# Fitting a minibinder to a helical patch on RecX

The surface covered by this binder was a mostly helical patch on the regulatory protein RecX from Candidatus Kinetoplastibacterium. Leucine, valine and aromatic side chains formed its hydrophobic centre, with positively charged residues around the rim.

The target sequence, possibly one domain of the protein: MIKSLLSLAVKYLSKKDYSQESLRKKLSVHCDSNSDIDDVIEYLKTKGFVSDKRFVDNIIDKYSTNYGYCFITNLLKNNGVDSDLFLERISFLKNSEFDRACSLMIRKFPKGVSSDIKSYYKYARFLSNRGFTRDVVYKVIKATSISID

The starting 93-residue minibinder: SWERIVARVIERALREHGPSFSPEQRRELSKVVQGIAAELAERIRRRGEESSEDLEHRIFDAFIDRAGRVDDNRIRRALALLLVRIVEALSRE

Predicted complex (target, then binder):
Amino acid sequence: MIKSLLSLAVKYLSKKDYSQESLRKKLSVHCDSNSDIDDVIEYLKTKGFVSDKRFVDNIIDKYSTNYGYCFITNLLKNNGVDSDLFLERISFLKNSEFDRACSLMIRKFPKGVSSDIKSYYKYARFLSNRGFTRDVVYKVIKATSISID
Amino acid sequence: SWERIVARVIERALREHGPSFSPEQRRELSKVVQGIAAELAERIRRRGEESSEDLEHRIFDAFIDRAGRVDDNRIRRALALLLVRIVEALSRE
Repeated sequence: MIKSLLSLAVKYLSKKDYSQESLRKKLSVHCDSNSDIDDVIEYLKTKGFVSDKRFVDNIIDKYSTNYGYCFITNLLKNNGVDSDLFLERISFLKNSEFDRACSLMIRKFPKGVSSDIKSYYKYARFLSNRGFTRDVVYKVIKATSISID
Repeated sequence: SWERIVARVIERALREHGPSFSPEQRRELSKVVQGIAAELAERIRRRGEESSEDLEHRIFDAFIDRAGRVDDNRIRRALALLLVRIVEALSRE
């Protein structure tokens, strides 16, 4: 039983990275024994095959170029990772948000950003859908639309 | 023999997935796999004949140990896939 559970866990991990909690949820579909699941997860943690620290780093690396703080922290929360446990990494994400959003706007609108009210709402929705905070959205659009004039 | 099965699985995986890896990634994967093979061969030499279940456990543990120490996520996943395929191939024997 524990041998087959460990094999299943390795099979999941061969396909993508998992947080401890997201892996626990996958294993719970196939096993009723929480202690067996805990043993497998602890073994994989001890070996370094599962790491919430690495999971956080990978999520930030994957999404930070095109997504804001709110999106990334919600994604971590949905995978059972408390952002409060990784404050240093999350602080960097929050502090860099303006620059990241400016870079995104320049990449997506290379000809420039119009300053009219209709265009403002288009850009605001674009950035908000990617999880950038309202304060940052306003500042970024203001900063990038001035360059058109 | 288990050595031939393992070698065949590894060779096939490198042929199928090798082009998607950089030369650096291929060197790192090959180095890790060679280290696992050497460790298993040494352990078998020291302890003599083992049951197929004992061998499977040792292969499993060796791959997990090495995969946990690898920084590159793509290489770690490749090692996990190799392990799954090796265990499946040995079970058919």

All structures and binding effects here are computed predictions, not experimental findings.

Binder helices 3 and 4 formed the interface, setting F60, I64, A80 and V84 against the hydrophobic centre while E56, D61 and D65 paired with target lysines. Each candidate added mutations to the best design so far, called the parent sequence.

## Candidate 1

D61E+V84Q+E88Y showed a loss in predicted affinity. Lengthening binder D61 cost its hydrogen bond to target Y43 and salt bridge to K47. Binder positions 84 and 64 both lost their packing against target V10, suggesting that polar glutamine suited this greasy spot poorly.

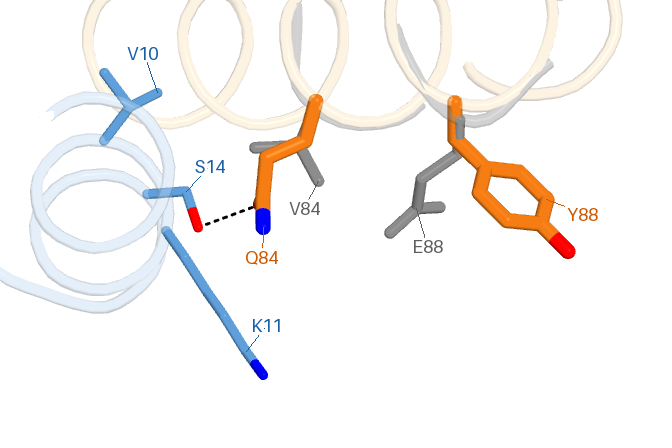
V84Q+E88Y near target V10, K11 and S14, with old side chains gray, new ones orange and target residues blue. Only one of the repeated predictions is pictured each time, with dashes for its possible hydrogen bonds; the text follows the consensus of the predictions, so the two can differ.

## Candidate 2

N73Y+V84D+E88Q was predicted to perform far worse than the parent sequence. No reliable pose emerged. Binder N73 had hydrogen-bonded to target N58, and binder V84 had covered target V10 and K11. Burying a charge beside that target valine may have been costly.

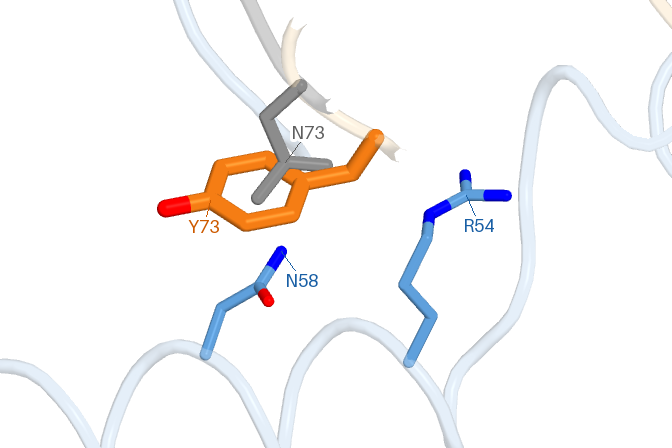
N73Y beside target R54 and N58.

## Candidate 3

Modelled with the target, E56K+I64L+D65E appeared to be a weaker binder. Reversing the charge at binder position 56 removed the salt bridge to target K3. Leucine, branched differently from isoleucine, lost target L6 and V10, while binder E65 preserved the bridge to target K47.

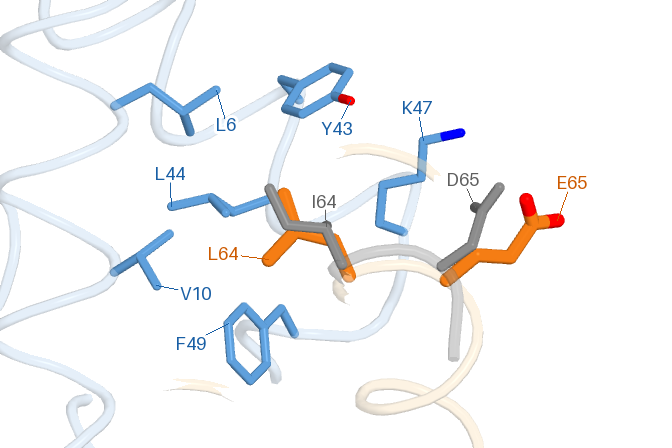
I64L+D65E among target L6, V10, Y43, L44, K47 and F49.

## Candidate 4

E56K+F60W+E88L, compared with the parent sequence, came out worse in prediction. Its placement was uncertain. The new lysine may have repelled target K3, and tryptophan may have crowded the space binder F60 had filled against target L6, S7 and V10.

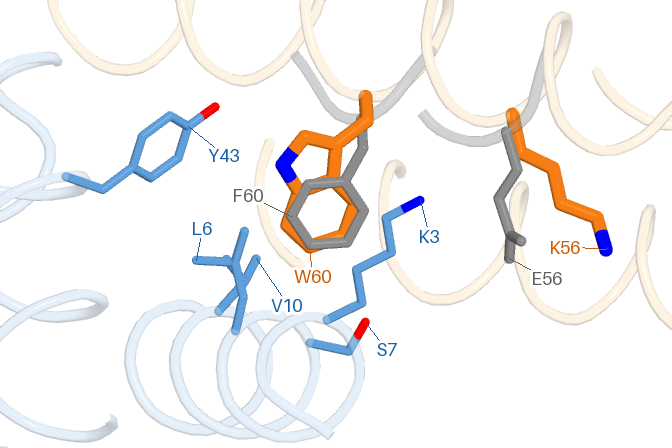
F60W+E56K with target K3, L6, S7 and V10.

## Candidate 5

E56Q+D65T+V84I brought a gain in predicted affinity and became the parent sequence. Binder I84, larger but still hydrophobic, retained target V10 and K11 and reached S7. That packing may have outweighed the lost salt bridges: binder Q56 only grazed target K3, and binder T65 held target K47 by a hydrogen bond instead.

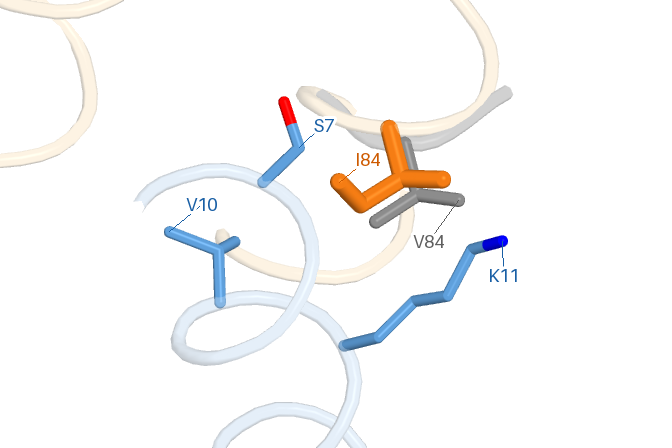
V84I against target S7, V10 and K11.

## Candidate 6

E53D+R74K+S91E was predicted to outperform the parent sequence and replaced it. Binder E53 had made no lasting contact, but the shorter aspartate formed a salt bridge with target K3. Restoring an acidic partner for that lysine plausibly helped, as binder positions 74 and 91 stayed off the interface.

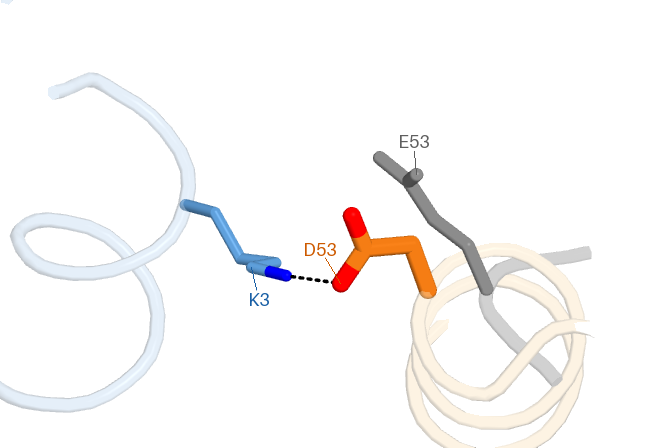
E53D beside target K3.

## Candidate 7

In the model, F60L+I64N+R77K looked like a far weaker binder. It could not be placed reliably. Binder I64 had nestled among target L6, V10, Y43, L44, K47 and F49, where a polar asparagine would probably be hard to bury. Losing the binder's F60 ring may have compounded this.

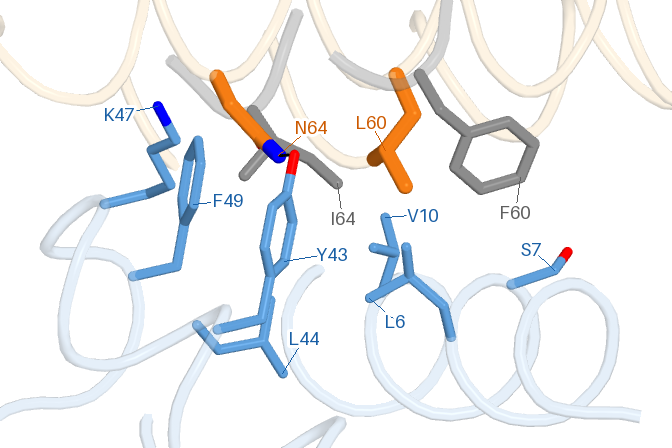
I64N+F60L with target L6, S7, V10, Y43 and F49.

## Candidate 8

Set against the parent sequence, I64V+R69M+A80L ranked far worse in prediction. The bound arrangement was unresolved. Valine may have underfilled the central hollow, while leucine may have been too large where binder A80 had met target S14 and F49.

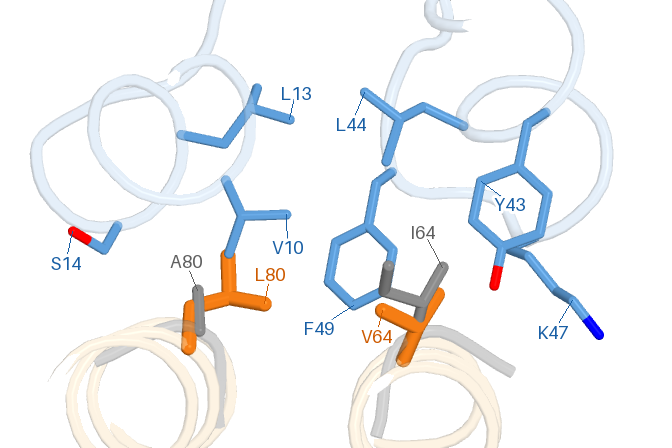
I64V+A80L near target V10, S14, L44 and F49.

## Candidate 9

T65S+N73S+R76A produced a large loss in computed affinity. No dependable complex formed. In the parent sequence, binder T65 and N73 had hydrogen-bonded to target K47 and N58 respectively, and binder R76 had lain against target F49 and R54. The smaller replacements perhaps left that edge unsupported.

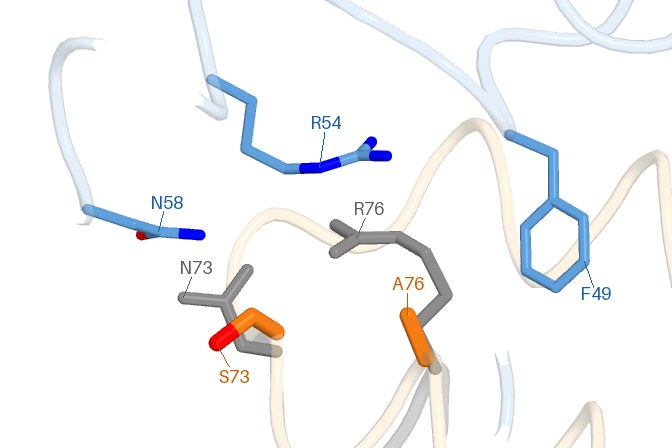
R76A+N73S with target F49, R54 and N58.

## Candidate 10

F60A+I64V+A80V was predicted to fare far worse than the parent sequence. Its position on RecX remained doubtful. Trimming binder F60 and I64 probably removed much of the central packing, while a branched valine at position 80 may have crowded target S14 and F49.

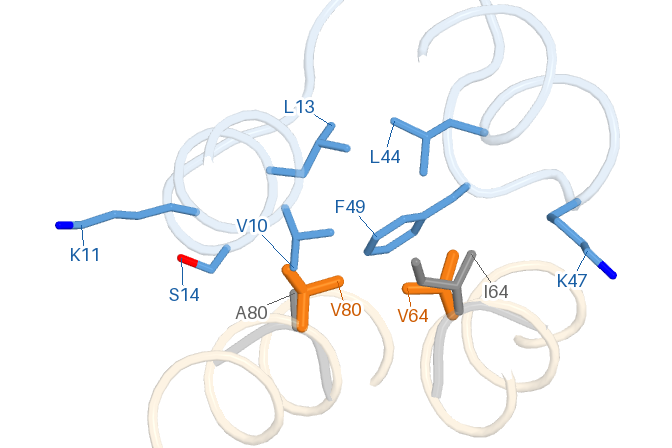
I64V+A80V, laid onto the parent's pose, near target V10, S14, L44 and F49.

## Candidate 11

Modelled with RecX, T65Q+N73W+L81T seemed a much weaker binder. Without a trustworthy pose, the cause was unclear. The larger side chains may have disrupted hydrogen bonds to target K47 and N58, and threonine may have unsettled binder helix 4.

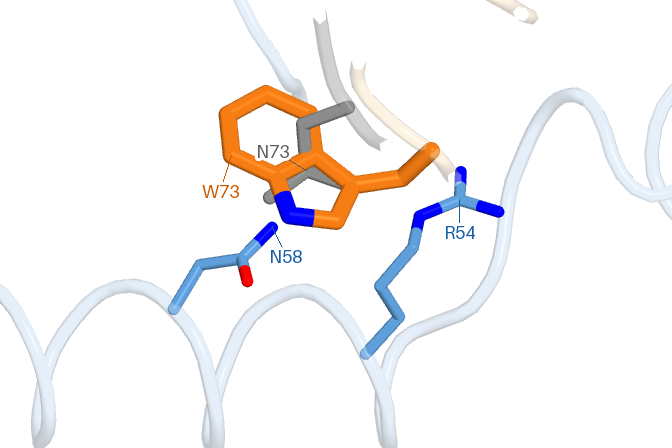
N73W beside target R54 and N58.

## Candidate 12

For Q56W+D61G+A67V, the prediction was far worse than for the parent sequence. Binder W56 gained packing against target K3 and L6, and binder V67 kept target F49. However, glycine gave up the hydrogen bond to target Y43 and salt bridge to K47. Nearby, binder I64 lost target L6 and V10, and binder T65 lost its hydrogen bond, suggesting that helix 3 had shifted.

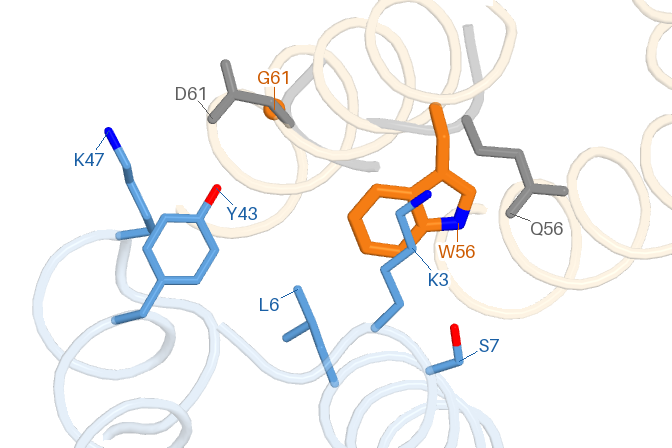
Q56W+D61G with target K3, L6, Y43 and K47.

## Candidate 13

T65D+R69Y+R77Y showed a steep drop in predicted affinity. No convincing pose was found. The starting binder had accommodated D65, so suspicion fell more on the tyrosines, particularly the one replacing binder R77, whose flexible chain had run along target S14, K15 and K16.

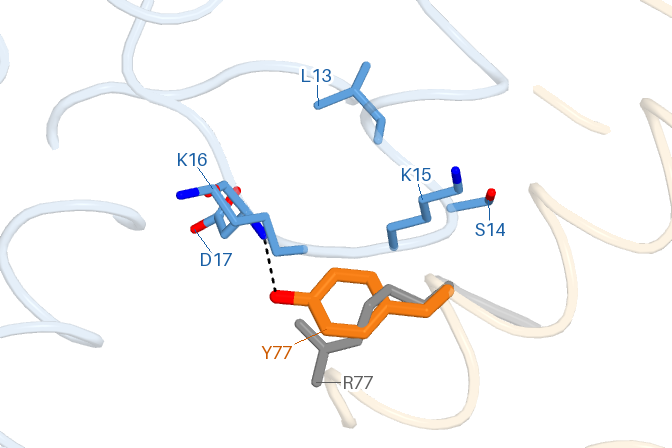
R77Y near target S14, K15, K16 and D17.

## Candidate 14

Q56V+A67G+V87E performed better than the parent sequence in prediction and was carried forward. Binder E87 made a hydrogen bond to target S7, where valine had made no stable contact. This may have offset reduced packing, since binder G67 only brushed target F49. Binder position 56 remained marginal to target K3.

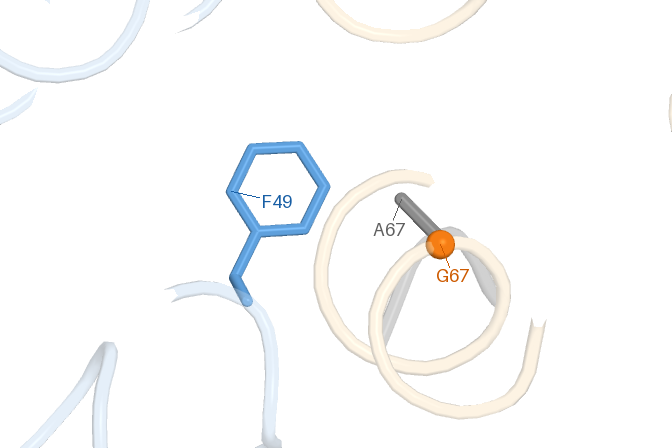
A67G beside target F49.

## Candidate 15

As modelled, D61E+I64L+L81P appeared to bind far more weakly. Its docking was uncertain. The first two mutations had each accompanied lost contacts earlier, and proline, which lacks a backbone hydrogen bond donor, probably distorted binder helix 4.

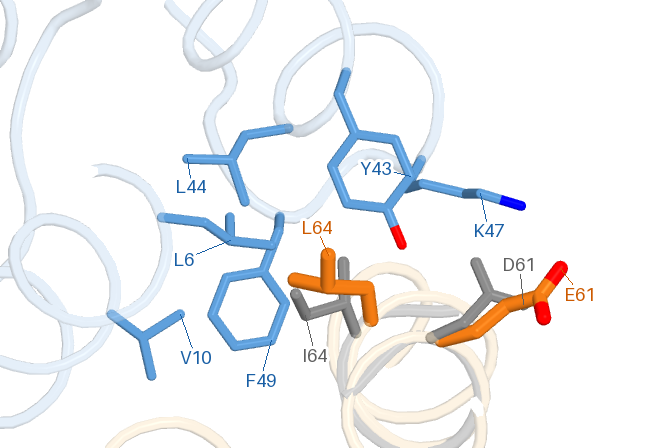
I64L+D61E, overlaid on the parent's pose, with target L6, Y43, K47 and F49.

## Candidate 16

Relative to the parent sequence, F60Y+R76D+L81T was computed to be far worse. No clear binding mode emerged. Binder R76 had sat near the like-charged target R54, so an acid might have seemed attractive, but short aspartate probably sacrificed packing against target F49. Tyrosine also added a hydroxyl at a largely hydrophobic site.

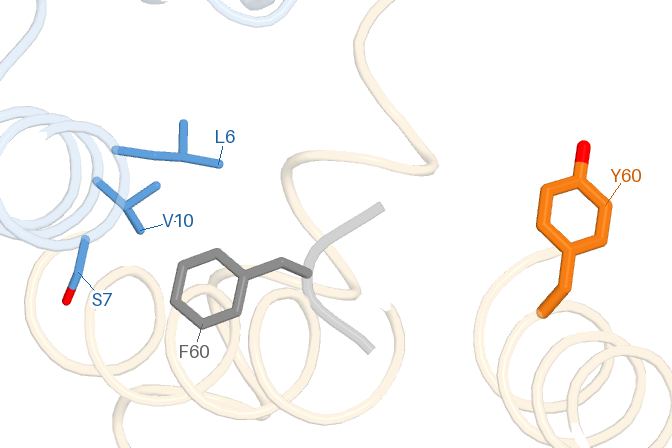
F60Y, placed on the parent's pose, near target L6, S7 and V10.

## Candidate 17

R43K+S52L+L81A gave a large loss in expected affinity. The pose was unreliable, and the old contacts did not explain the result: binder R43 and S52 had no consistent target partners, and binder L81 had only skimmed target S14.

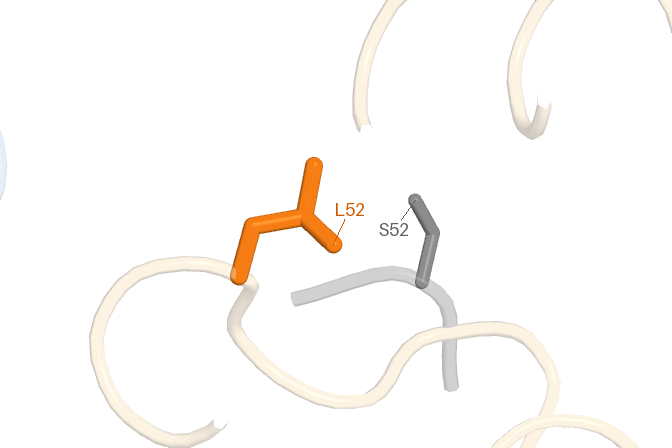
S52L, laid onto the parent's pose, with no target residue close enough to draw.

## Candidate 18

D53E+R77H+L83F was predicted to do far worse than the parent sequence. Binder E53 lost the salt bridge to target K3, supporting the case for aspartate there. Histidine no longer reached target K15, and bulky phenylalanine only grazed target S7 and V10, where leucine had packed against V10. Binder I64 and I84 also lost target L6 and S7 respectively.

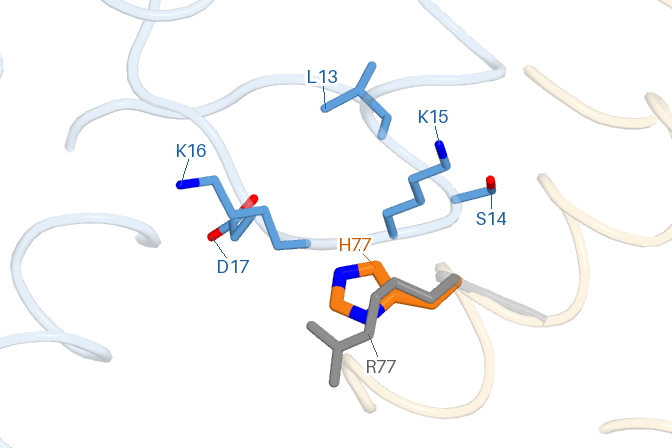
R77H with target S14, K15 and K16.

## What this target wants from a binder

Candidate 14 was the best design, predicted to be far better than the start and with a confidently modelled interface. Relative to the start, it carried E53D+E56V+D65T+A67G+R74K+V84I+V87E+S91E.

Its sequence: SWERIVARVIERALREHGPSFSPEQRRELSKVVQGIAAELAERIRRRGEESSDDLVHRIFDAFITRGGRVDDNKIRRALALLLIRIEEALERE

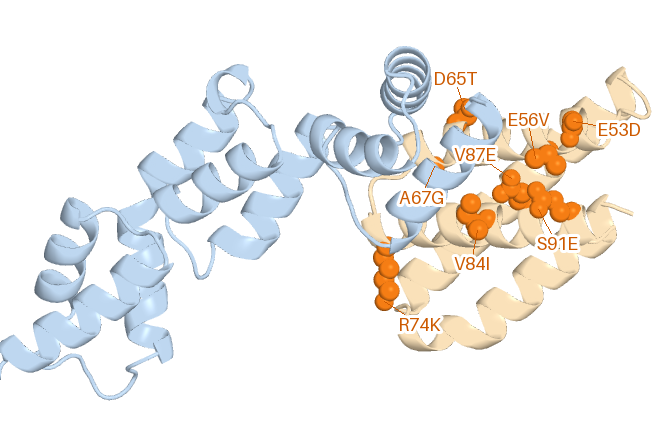
The final complex, with the target pale blue, the binder pale orange and side chains that differ from the start as orange spheres.

Because mutations always came in groups, individual preferences remained inferences. At the centre, the predictions favored closely fitted hydrophobic side chains on the binder: F60 over target L6, S7 and V10, I64 among target L6, Y43, L44 and F49, a small A80 against target S14 and F49, and L83 and I84 over target V10.

Around the rim, they favored short acids at binder positions 53 and 61, facing target K3 and K47. Binder T65, N73 and E87 supplied hydrogen bonds to target K47, N58 and S7 respectively. Long arginines at binder positions 76 and 77 provided packing despite the positive charge nearby.

The predictions argued against polar residues at binder positions 64 and 84, reshaping F60 or I64, enlarging A80, and placing lysine opposite target K3. Every candidate that replaced binder L81 also fared far worse, so they favored keeping that leucine, perhaps to support the binder's own fold.